# Mutating a nanobody against a RelE/ParE family toxin

The target was a type II toxin-antitoxin system RelE/ParE family toxin from Capnocytophaga.

Target sequence: MRVNWVIEAKKKYYETLDYWDRHNGSFDYSFKIIQAVETLEDELVEAPYFLATYSEQMDLYRKYFLNKRFIIYYKVYEELGVIEIRDFRSCYQEPLF

Starting nanobody sequence: QVQLVETGGGLVQPGGSLRLSCTASGFTKKIKYMTWYRQAPGKQRELVAVILKIFDGPNYTDSVRGRFTISRDNTKNMVYLQMNSLKPEDTAVYYCNVNTEISWGQGTQVTVSS

Predicted structure:
Amino acid sequence: MRVNWVIEAKKKYYETLDYWDRHNGSFDYSFKIIQAVETLEDELVEAPYFLATYSEQMDLYRKYFLNKRFIIYYKVYEELGVIEIRDFRSCYQEPLF
Amino acid sequence: QVQLVETGGGLVQPGGSLRLSCTASGFTKKIKYMTWYRQAPGKQRELVAVILKIFDGPNYTDSVRGRFTISRDNTKNMVYLQMNSLKPEDTAVYYCNVNTEISWGQGTQVTVSS
């Protein structure tokens, strides 16, 4: 299994890192997000369905990470061996589900 | 087994420049980000700079913002730290790392002194 990010999800991830770097005047929190995303990607590769919430309506999985501060939405293409990250949100945004 | 080798340190005058290099080998996992840390005697290791491969360009620096630049060679597993306008407080052993690896190299000594 490998992880792919769609362009919109990459953009939201980048914008989140940039926001916290500028807001705090320090990169410390953005680095915690980077570390959490790296751990999350490793967990997805090992067990893509573990502790995930699924929406049949949207055909998407959801996982919270970093003390439930952030959310990723993803799809699993088992035949291709791909996990596709479709969206990246903070807990302060309206969730897809 | 991950192996990290830092080079390029040395003795330099205040206001000078140095370019550090890091070679990383022994990976079985995909590299997602690369970092530089530094540690002065009696202090904790502190983050200096981060570069993420997913964004293919942007890099992040912290306490040395505006003076140090992290970069990588797209054709090699190498990361660099360009250090400009060096100050005595930049004196430390500099370490690179990749992802959340807990293994460290020996580091490279940077000494900024008159």

All structures and binding effects described here were predicted by a model, and none was measured in an experiment.

## The CDR loops and the target's helices

The first mutant, F55I, was predicted to bind far more weakly than the starting design, which served as the baseline. In the binder's CDR2, Phe55 (numbered sequentially along the chain) had rested against the target's Tyr13, Tyr14 and Leu17. With isoleucine the model found no reliable pose, suggesting that this version of the loop depended on the broad aromatic ring.

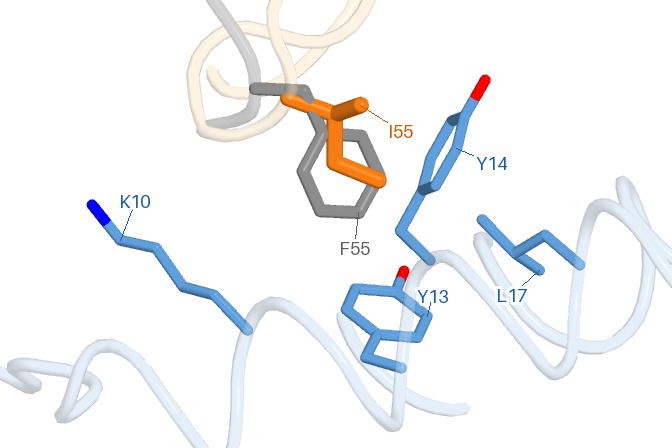
F55I near target Lys10, Tyr13, Tyr14 and Leu17, with the old side chain in gray, the new one in orange and target residues in blue. Dashes in these pictures mark polar contacts in a single prediction; the description keeps to bonds found in a majority of the models.

With T35M+T100N, predicted affinity fell sharply. The binder's Thr35 had touched target Phe31, while Thr100 in CDR3 had met target Gln35 and hydrogen-bonded to Glu38. A long methionine might have crowded the ring, or asparagine might have spoiled the hydrogen bond, but the pose was uncertain and the two effects could not be separated.

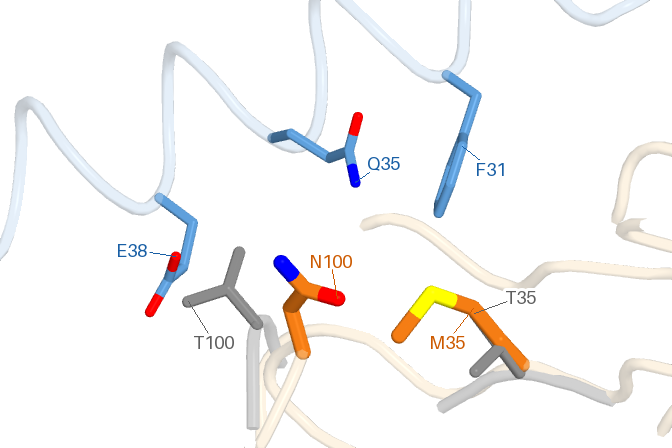
T35M+T100N laid onto the baseline pose, near target Phe31, Gln35 and Glu38.

I54V made a much poorer predicted binder. Ile54 in CDR2 had reached the target's Trp5, Lys10 and Tyr13, whereas valine, only one carbon shorter, kept no consistent contact. A new salt bridge from binder Lys32 to target Glu41 did not compensate, so isoleucine's extra nonpolar reach appeared to matter.

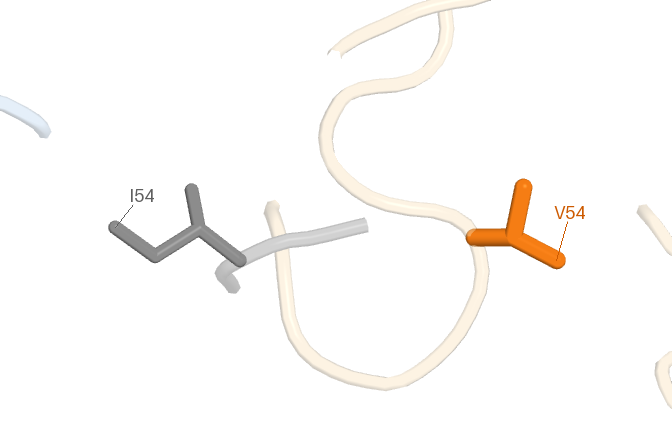
I54V with the old binder laid onto the new pose and no target residue near enough to draw.

F55L+N99S was far less likely to bind, by the model. It removed the binder's ring from target Tyr13, Tyr14 and Leu17 and shortened the CDR3 residue that had leaned on target Glu38. Each mutation kept the general polarity of its site, yet no dependable pose emerged, and either could have been responsible.

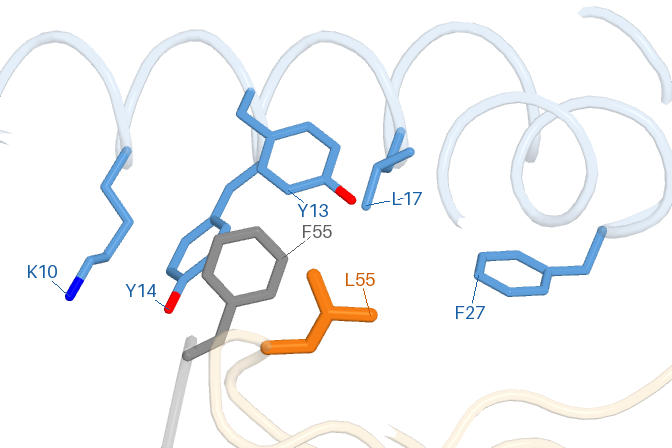
F55L with target Lys10, Tyr13, Tyr14, Leu17 and Phe27.

L52V was predicted to be very harmful. The binder's Leu52 had spanned the target's Tyr13 and Ile34, and the valine mutant could not be placed with confidence. In these surroundings, a shorter side chain may have left that hydrophobic space underfilled.

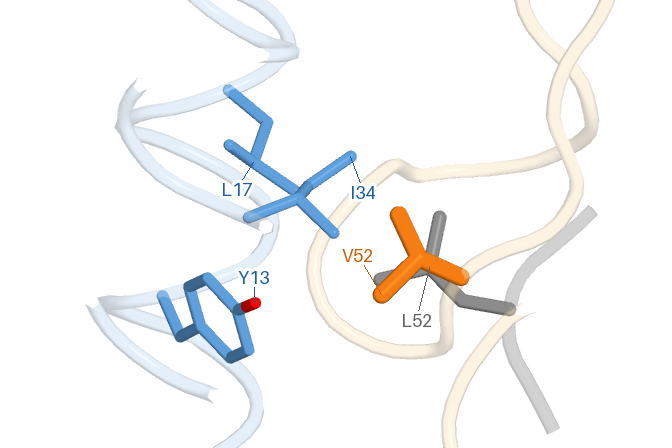
L52V laid onto the baseline pose, near target Tyr13, Leu17 and Ile34.

Predicted affinity also fell steeply with Y33R. Tyr33 in CDR1 had lain against the target's Phe31, Ile34 and Glu38. Arginine could in principle pair with the glutamate, but no convincing complex formed. A flexible, charged side chain was probably a poor substitute for a ring beside the hydrophobic residues.

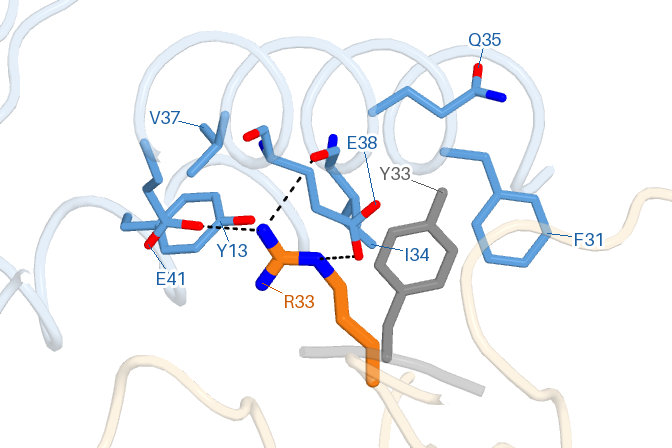
Y33R among target residues including Phe31, Ile34 and Glu38.

I54V+F55Y was predicted to bind much more weakly. These neighboring binder positions had together covered target Trp5, Lys10, Tyr13, Tyr14 and Leu17, and the mutant had no settled pose. Since I54V alone had been costly, the result said little about adding a hydroxyl to the ring at 55.

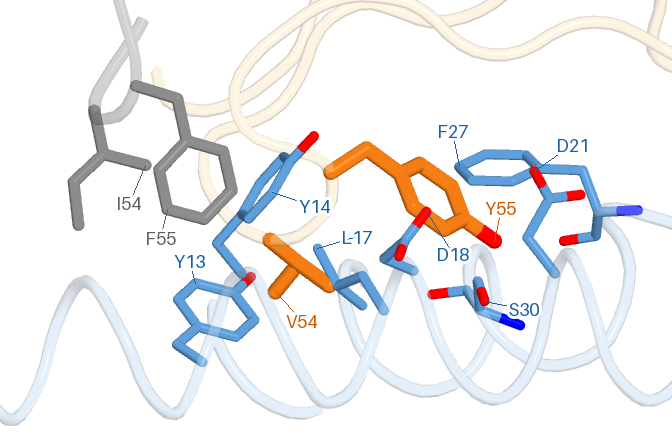
I54V+F55Y laid onto the baseline pose, near target residues including Tyr13, Tyr14 and Leu17.

N99D left the nanobody far less likely to bind, by the model. The binder's Asn99 had sat against target Glu38. Aspartate has nearly the same shape but carries a negative charge, so repulsion was a plausible reason why no reliable pose remained.

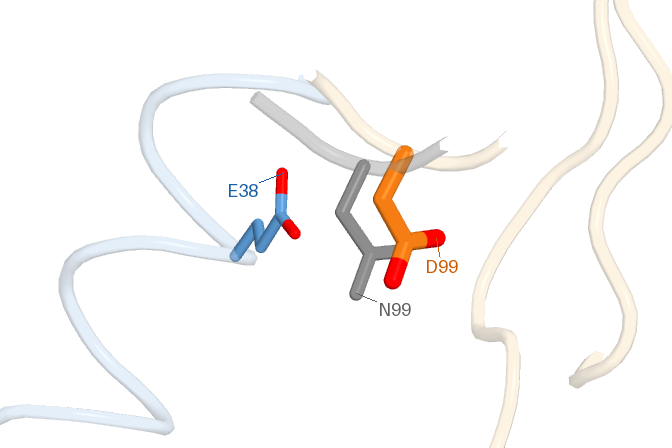
N99D beside target Glu38.

K32L+L52F+P58R+T100S was a far poorer predicted binder. Leucine could not keep the salt bridge between binder Lys32 and target Asp42. Larger side chains also replaced Leu52, by target Tyr13 and Ile34, and Pro58, by target Tyr14, while Thr100 lost a methyl group near target Gln35. Without a trustworthy pose, no single mutation could be blamed.

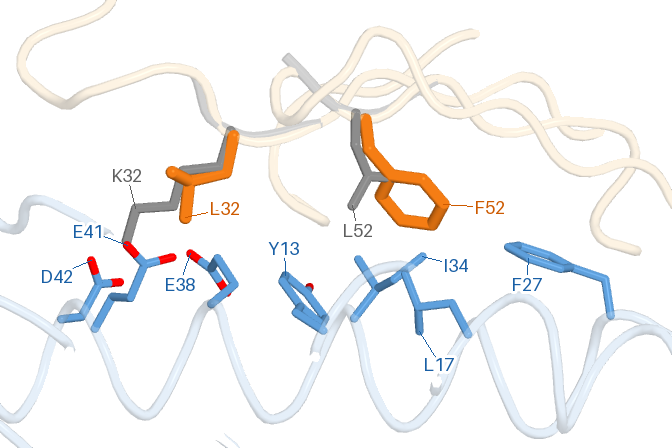
K32L and L52F laid onto the baseline pose, near target residues including Tyr13, Ile34, Glu38 and Asp42.

Y33K+T35I+V50S+I54V brought a large fall in predicted affinity. It took away the binder's ring beside target Phe31 and Ile34, enlarged Thr35 next to that same phenylalanine, and put a polar serine where Val50 had met target Phe27 and Phe31. Lost hydrophobic contact could explain the uncertain pose, although I54V might have sufficed.

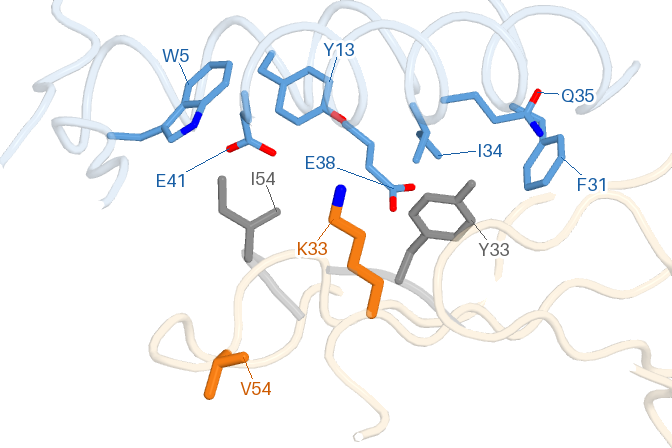
Y33K and I54V with target residues including Trp5, Tyr13, Phe31 and Ile34.

P58S was predicted to be harmless, leaving the design about level with the baseline. The binder's Pro58 had touched target Tyr14, while serine found no lasting partner. Binder Tyr60 and Asp62 stopped packing against target Phe27, and Asp62 no longer sat near the like-charged target Asp28. In exchange, binder Asn59 met target Phe27 and hydrogen-bonded to Asp21, and binder Lys32 formed a salt bridge with target Glu41. Gains and losses may have cancelled, and the mutation was not kept.

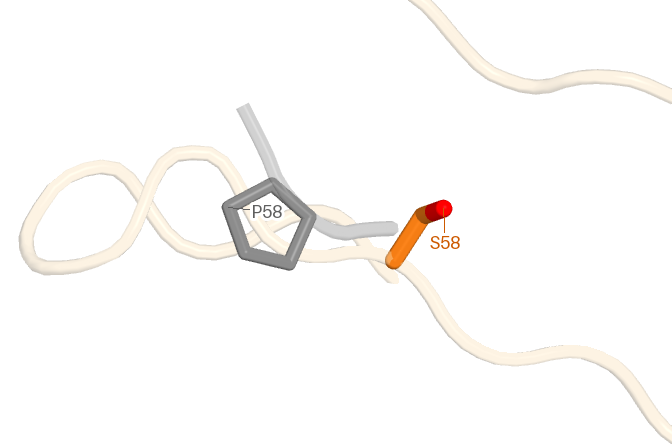
P58S with the old binder laid onto the new pose and no target residue near enough to draw.

## CDR1 and CDR2 around target Phe31 and Ile34

Y33F+T35N+L52N+F55W was predicted to bind far more weakly than the baseline, still the starting design. Both CDR1 mutations altered residues touching target Phe31. In CDR2, a polar asparagine replaced the leucine by target Tyr13 and Ile34, and a bulkier ring replaced the one by Tyr14 and Leu17. Burying an amide is often costly, but the model gave no firm pose to confirm that explanation.

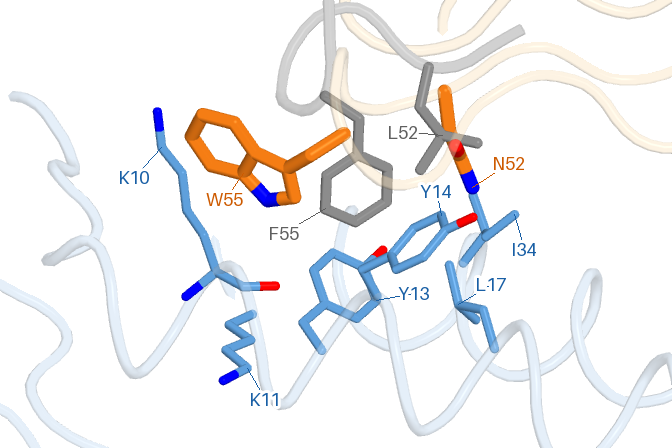
L52N and F55W laid onto the baseline pose, near target residues including Tyr13, Tyr14, Leu17 and Ile34.

The pair Y33F+L52I was predicted to be strongly harmful. It removed a hydroxyl from one binder residue and moved the branch point of another, both of which had contacted target Ile34. The old contacts did not explain why such modest changes left the pose unresolved.

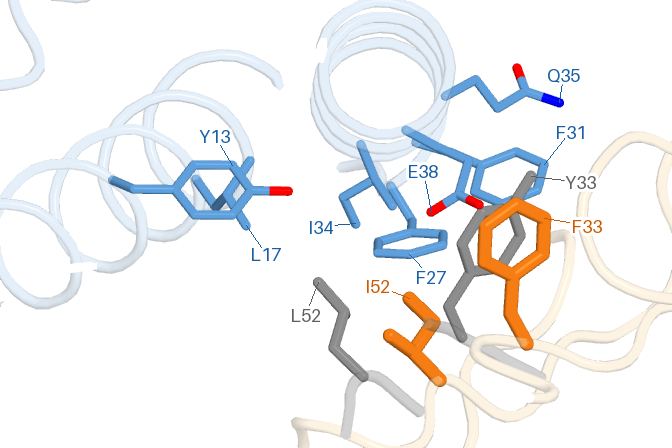
Y33F+L52I with target residues including Tyr13, Phe31, Ile34 and Glu38.

With K32Y+Y33F+L52V+G57Y, predicted affinity rose, and this mutant became the baseline. The binder's Gly57 had made no regular contact, but Tyr57 laid its ring against target Tyr14 and Leu17 and hydrogen-bonded to Asp21. Binder Tyr32 traded lysine's salt bridge with target Asp42 for a hydrogen bond and lay along Glu38, Glu41 and Asp42. Tyrosine plausibly suited both sites by offering a packing surface with a polar tip.

Binder Phe33 kept the old ring's partners and added target Gln35, while Val52 held target Ile34 but lost Tyr13. Elsewhere, binder Lys30 gained a salt bridge to target Glu41, Val50 reached target Ile34, and Asn59 hydrogen-bonded to target Asp21. Binder Pro58 left target Tyr14, and Tyr60 and Asp62 ceased packing against target Phe27. No one mutation could take the credit, but the others evidently offset or removed the penalty L52V had carried alone.

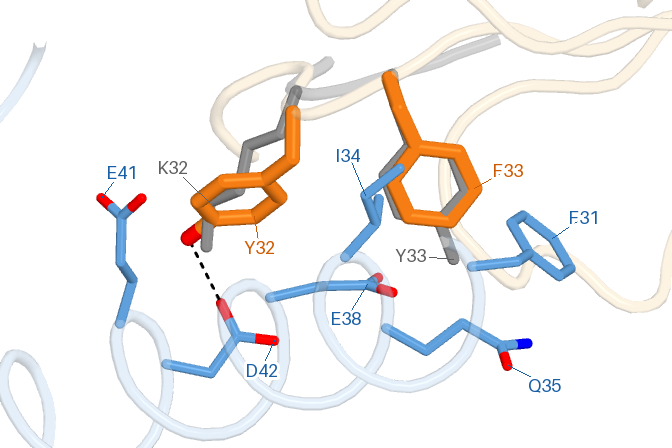
K32Y and Y33F with target Phe31, Ile34, Gln35, Glu38, Glu41 and Asp42.

Added to this baseline, T35I made binding much less likely, by the model. The binder's Thr35 had rested on target Phe31, and isoleucine gave no credible pose despite being more hydrophobic. Space may have been tight, or the threonine hydroxyl may have mattered. Either reading fitted the earlier mutants carrying methionine, isoleucine or asparagine here.

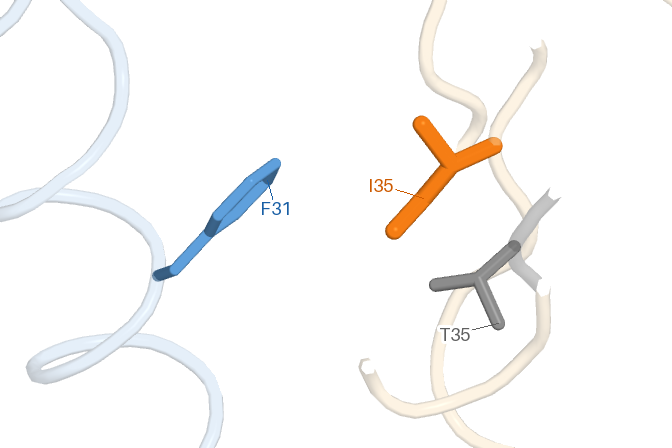
T35I beside target Phe31.

## CDR3 at target Glu38

The T100S mutant was predicted to bind more tightly and was carried forward. In the baseline, binder Thr100 had pressed against target Gln35 and Glu38 and hydrogen-bonded to Glu38 through both backbone and side chain. Serine kept that bonding and shed the packing. Dropping the methyl group may have let the hydroxyl meet the carboxylate with less crowding.

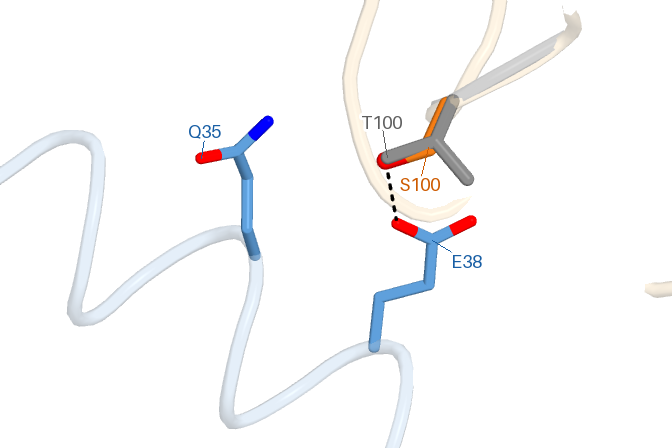
T100S with target Gln35 and Glu38.

## The surface around target Tyr14

K53I+F55I gave a better predicted binder, and both mutations joined the baseline. Binder position 53 had no stable target contact before or after. Ile55 kept target Tyr13 and Tyr14, gave up Leu17 and gained Lys10. Meanwhile, binder Val52 reached target Tyr13, and Tyr57 added hydrogen bonds to the backbone of target Leu17 and Asp18.

F55I had been predicted to be very harmful in the starting design. Perhaps Tyr57, now covering target Leu17, made a ring at 55 unnecessary. An indirect effect of K53I on the loop was also possible, as neither mutation was tested alone on this baseline.

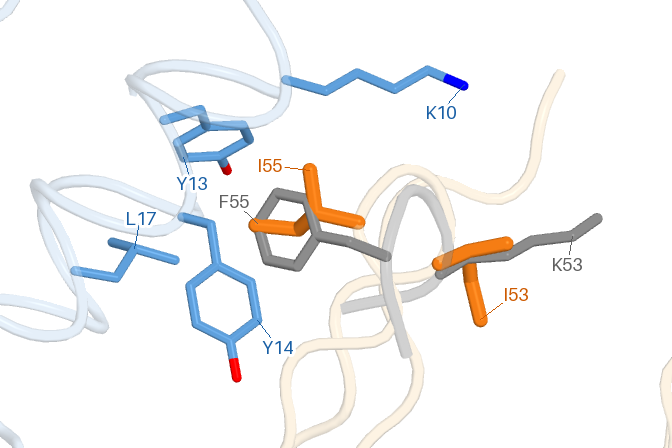
K53I+F55I with target Lys10, Tyr13, Tyr14 and Leu17.

For F33I+D56N+Y57L+S100N, predicted affinity fell a long way. The binder lost the ring facing target Phe31 and Ile34, along with the tyrosine bonded to target Leu17, Asp18 and Asp21. Asparagine replaced both Ser100, the partner of target Glu38, and Asp56, which had only grazed target Tyr14. The missing rings were reasonable suspects, but the pose was unclear and no mutation was isolated.

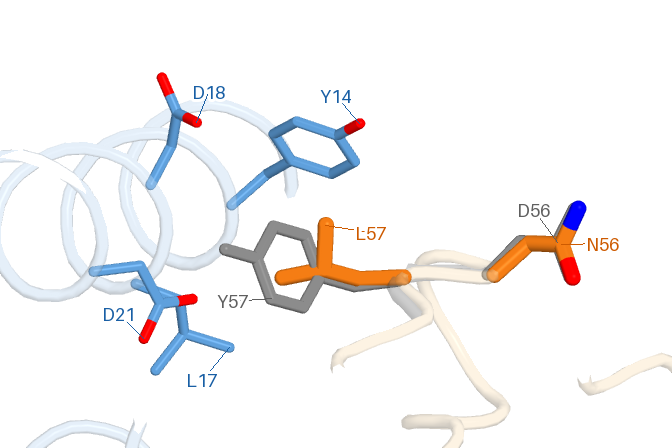
D56N and Y57L laid onto the baseline pose, near target Tyr14, Leu17, Asp18 and Asp21.

## CDR1 at target Glu41

K30E was predicted to be severely harmful. The binder's Lys30 had formed a salt bridge with target Glu41 and a hydrogen bond to the backbone of target Val3. With glutamate the model could not settle on a complex, probably because attraction to this acidic patch had become repulsion.

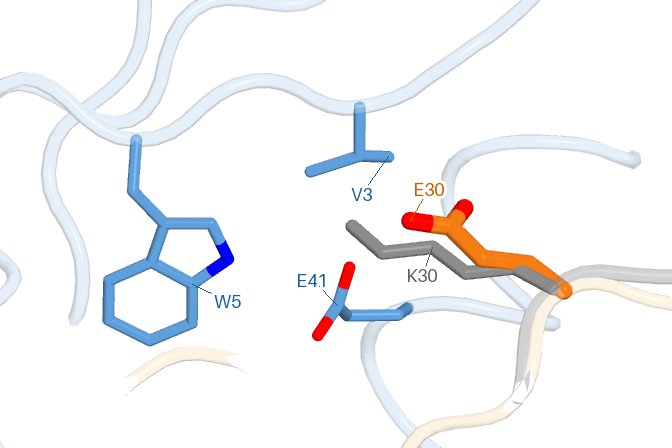
K30E laid onto the baseline pose, near target Val3, Trp5 and Glu41.

## What this target wants from a binder

The best design was K32Y+Y33F+L52V+K53I+F55I+G57Y+T100S. It was a far better predicted binder than the start, with a confidently modelled interface.

Final sequence: QVQLVETGGGLVQPGGSLRLSCTASGFTKKIYFMTWYRQAPGKQRELVAVIVIIIDYPNYTDSVRGRFTISRDNTKNMVYLQMNSLKPEDTAVYYCNVNSEISWGQGTQVTVSS

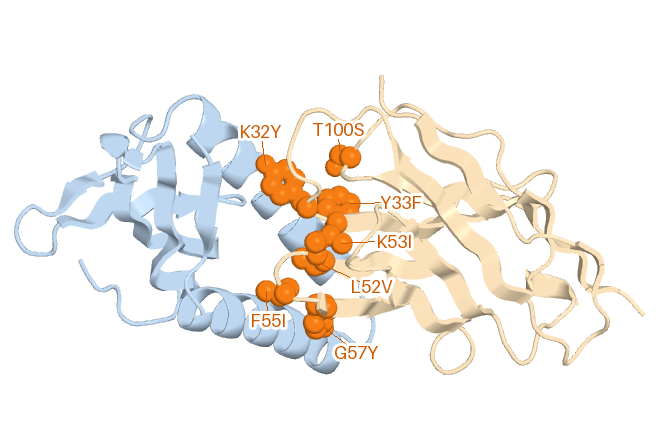
The whole final complex, with the target in pale blue, the binder in pale orange and side chains that differ from the start as orange spheres.

The predictions favored a closely fitted hydrophobic center. Against the target's Phe27, Phe31 and Ile34, that meant a binder with an aromatic ring at 33, a small threonine at 35 and aliphatic side chains at 47, 50 and 52. Toward target Trp5, Lys10 and Tyr13, it meant the full reach of Ile54, with a hydrophobic neighbor at 55. The best design extended this surface with Tyr57, which covered target Tyr14 and Leu17 while hydrogen-bonding to Asp21.

Around that center, the model favored positive charges and hydrogen-bond donors facing the target's acids. Binder Lys29 and Tyr32 met target Asp42, Lys30 met target Glu41, Asn59 met target Asp21, and a compact Ser100 met target Glu38.

The predictions argued against negative charge at binder positions 30 and 99, arginine in place of the ring at 33, a larger residue at 35 and a shorter one at 54. Positions 52 and 55 depended on their surroundings: L52V and F55I each sharply lowered predicted affinity in the starting design, yet both belonged to the combination the model favored most.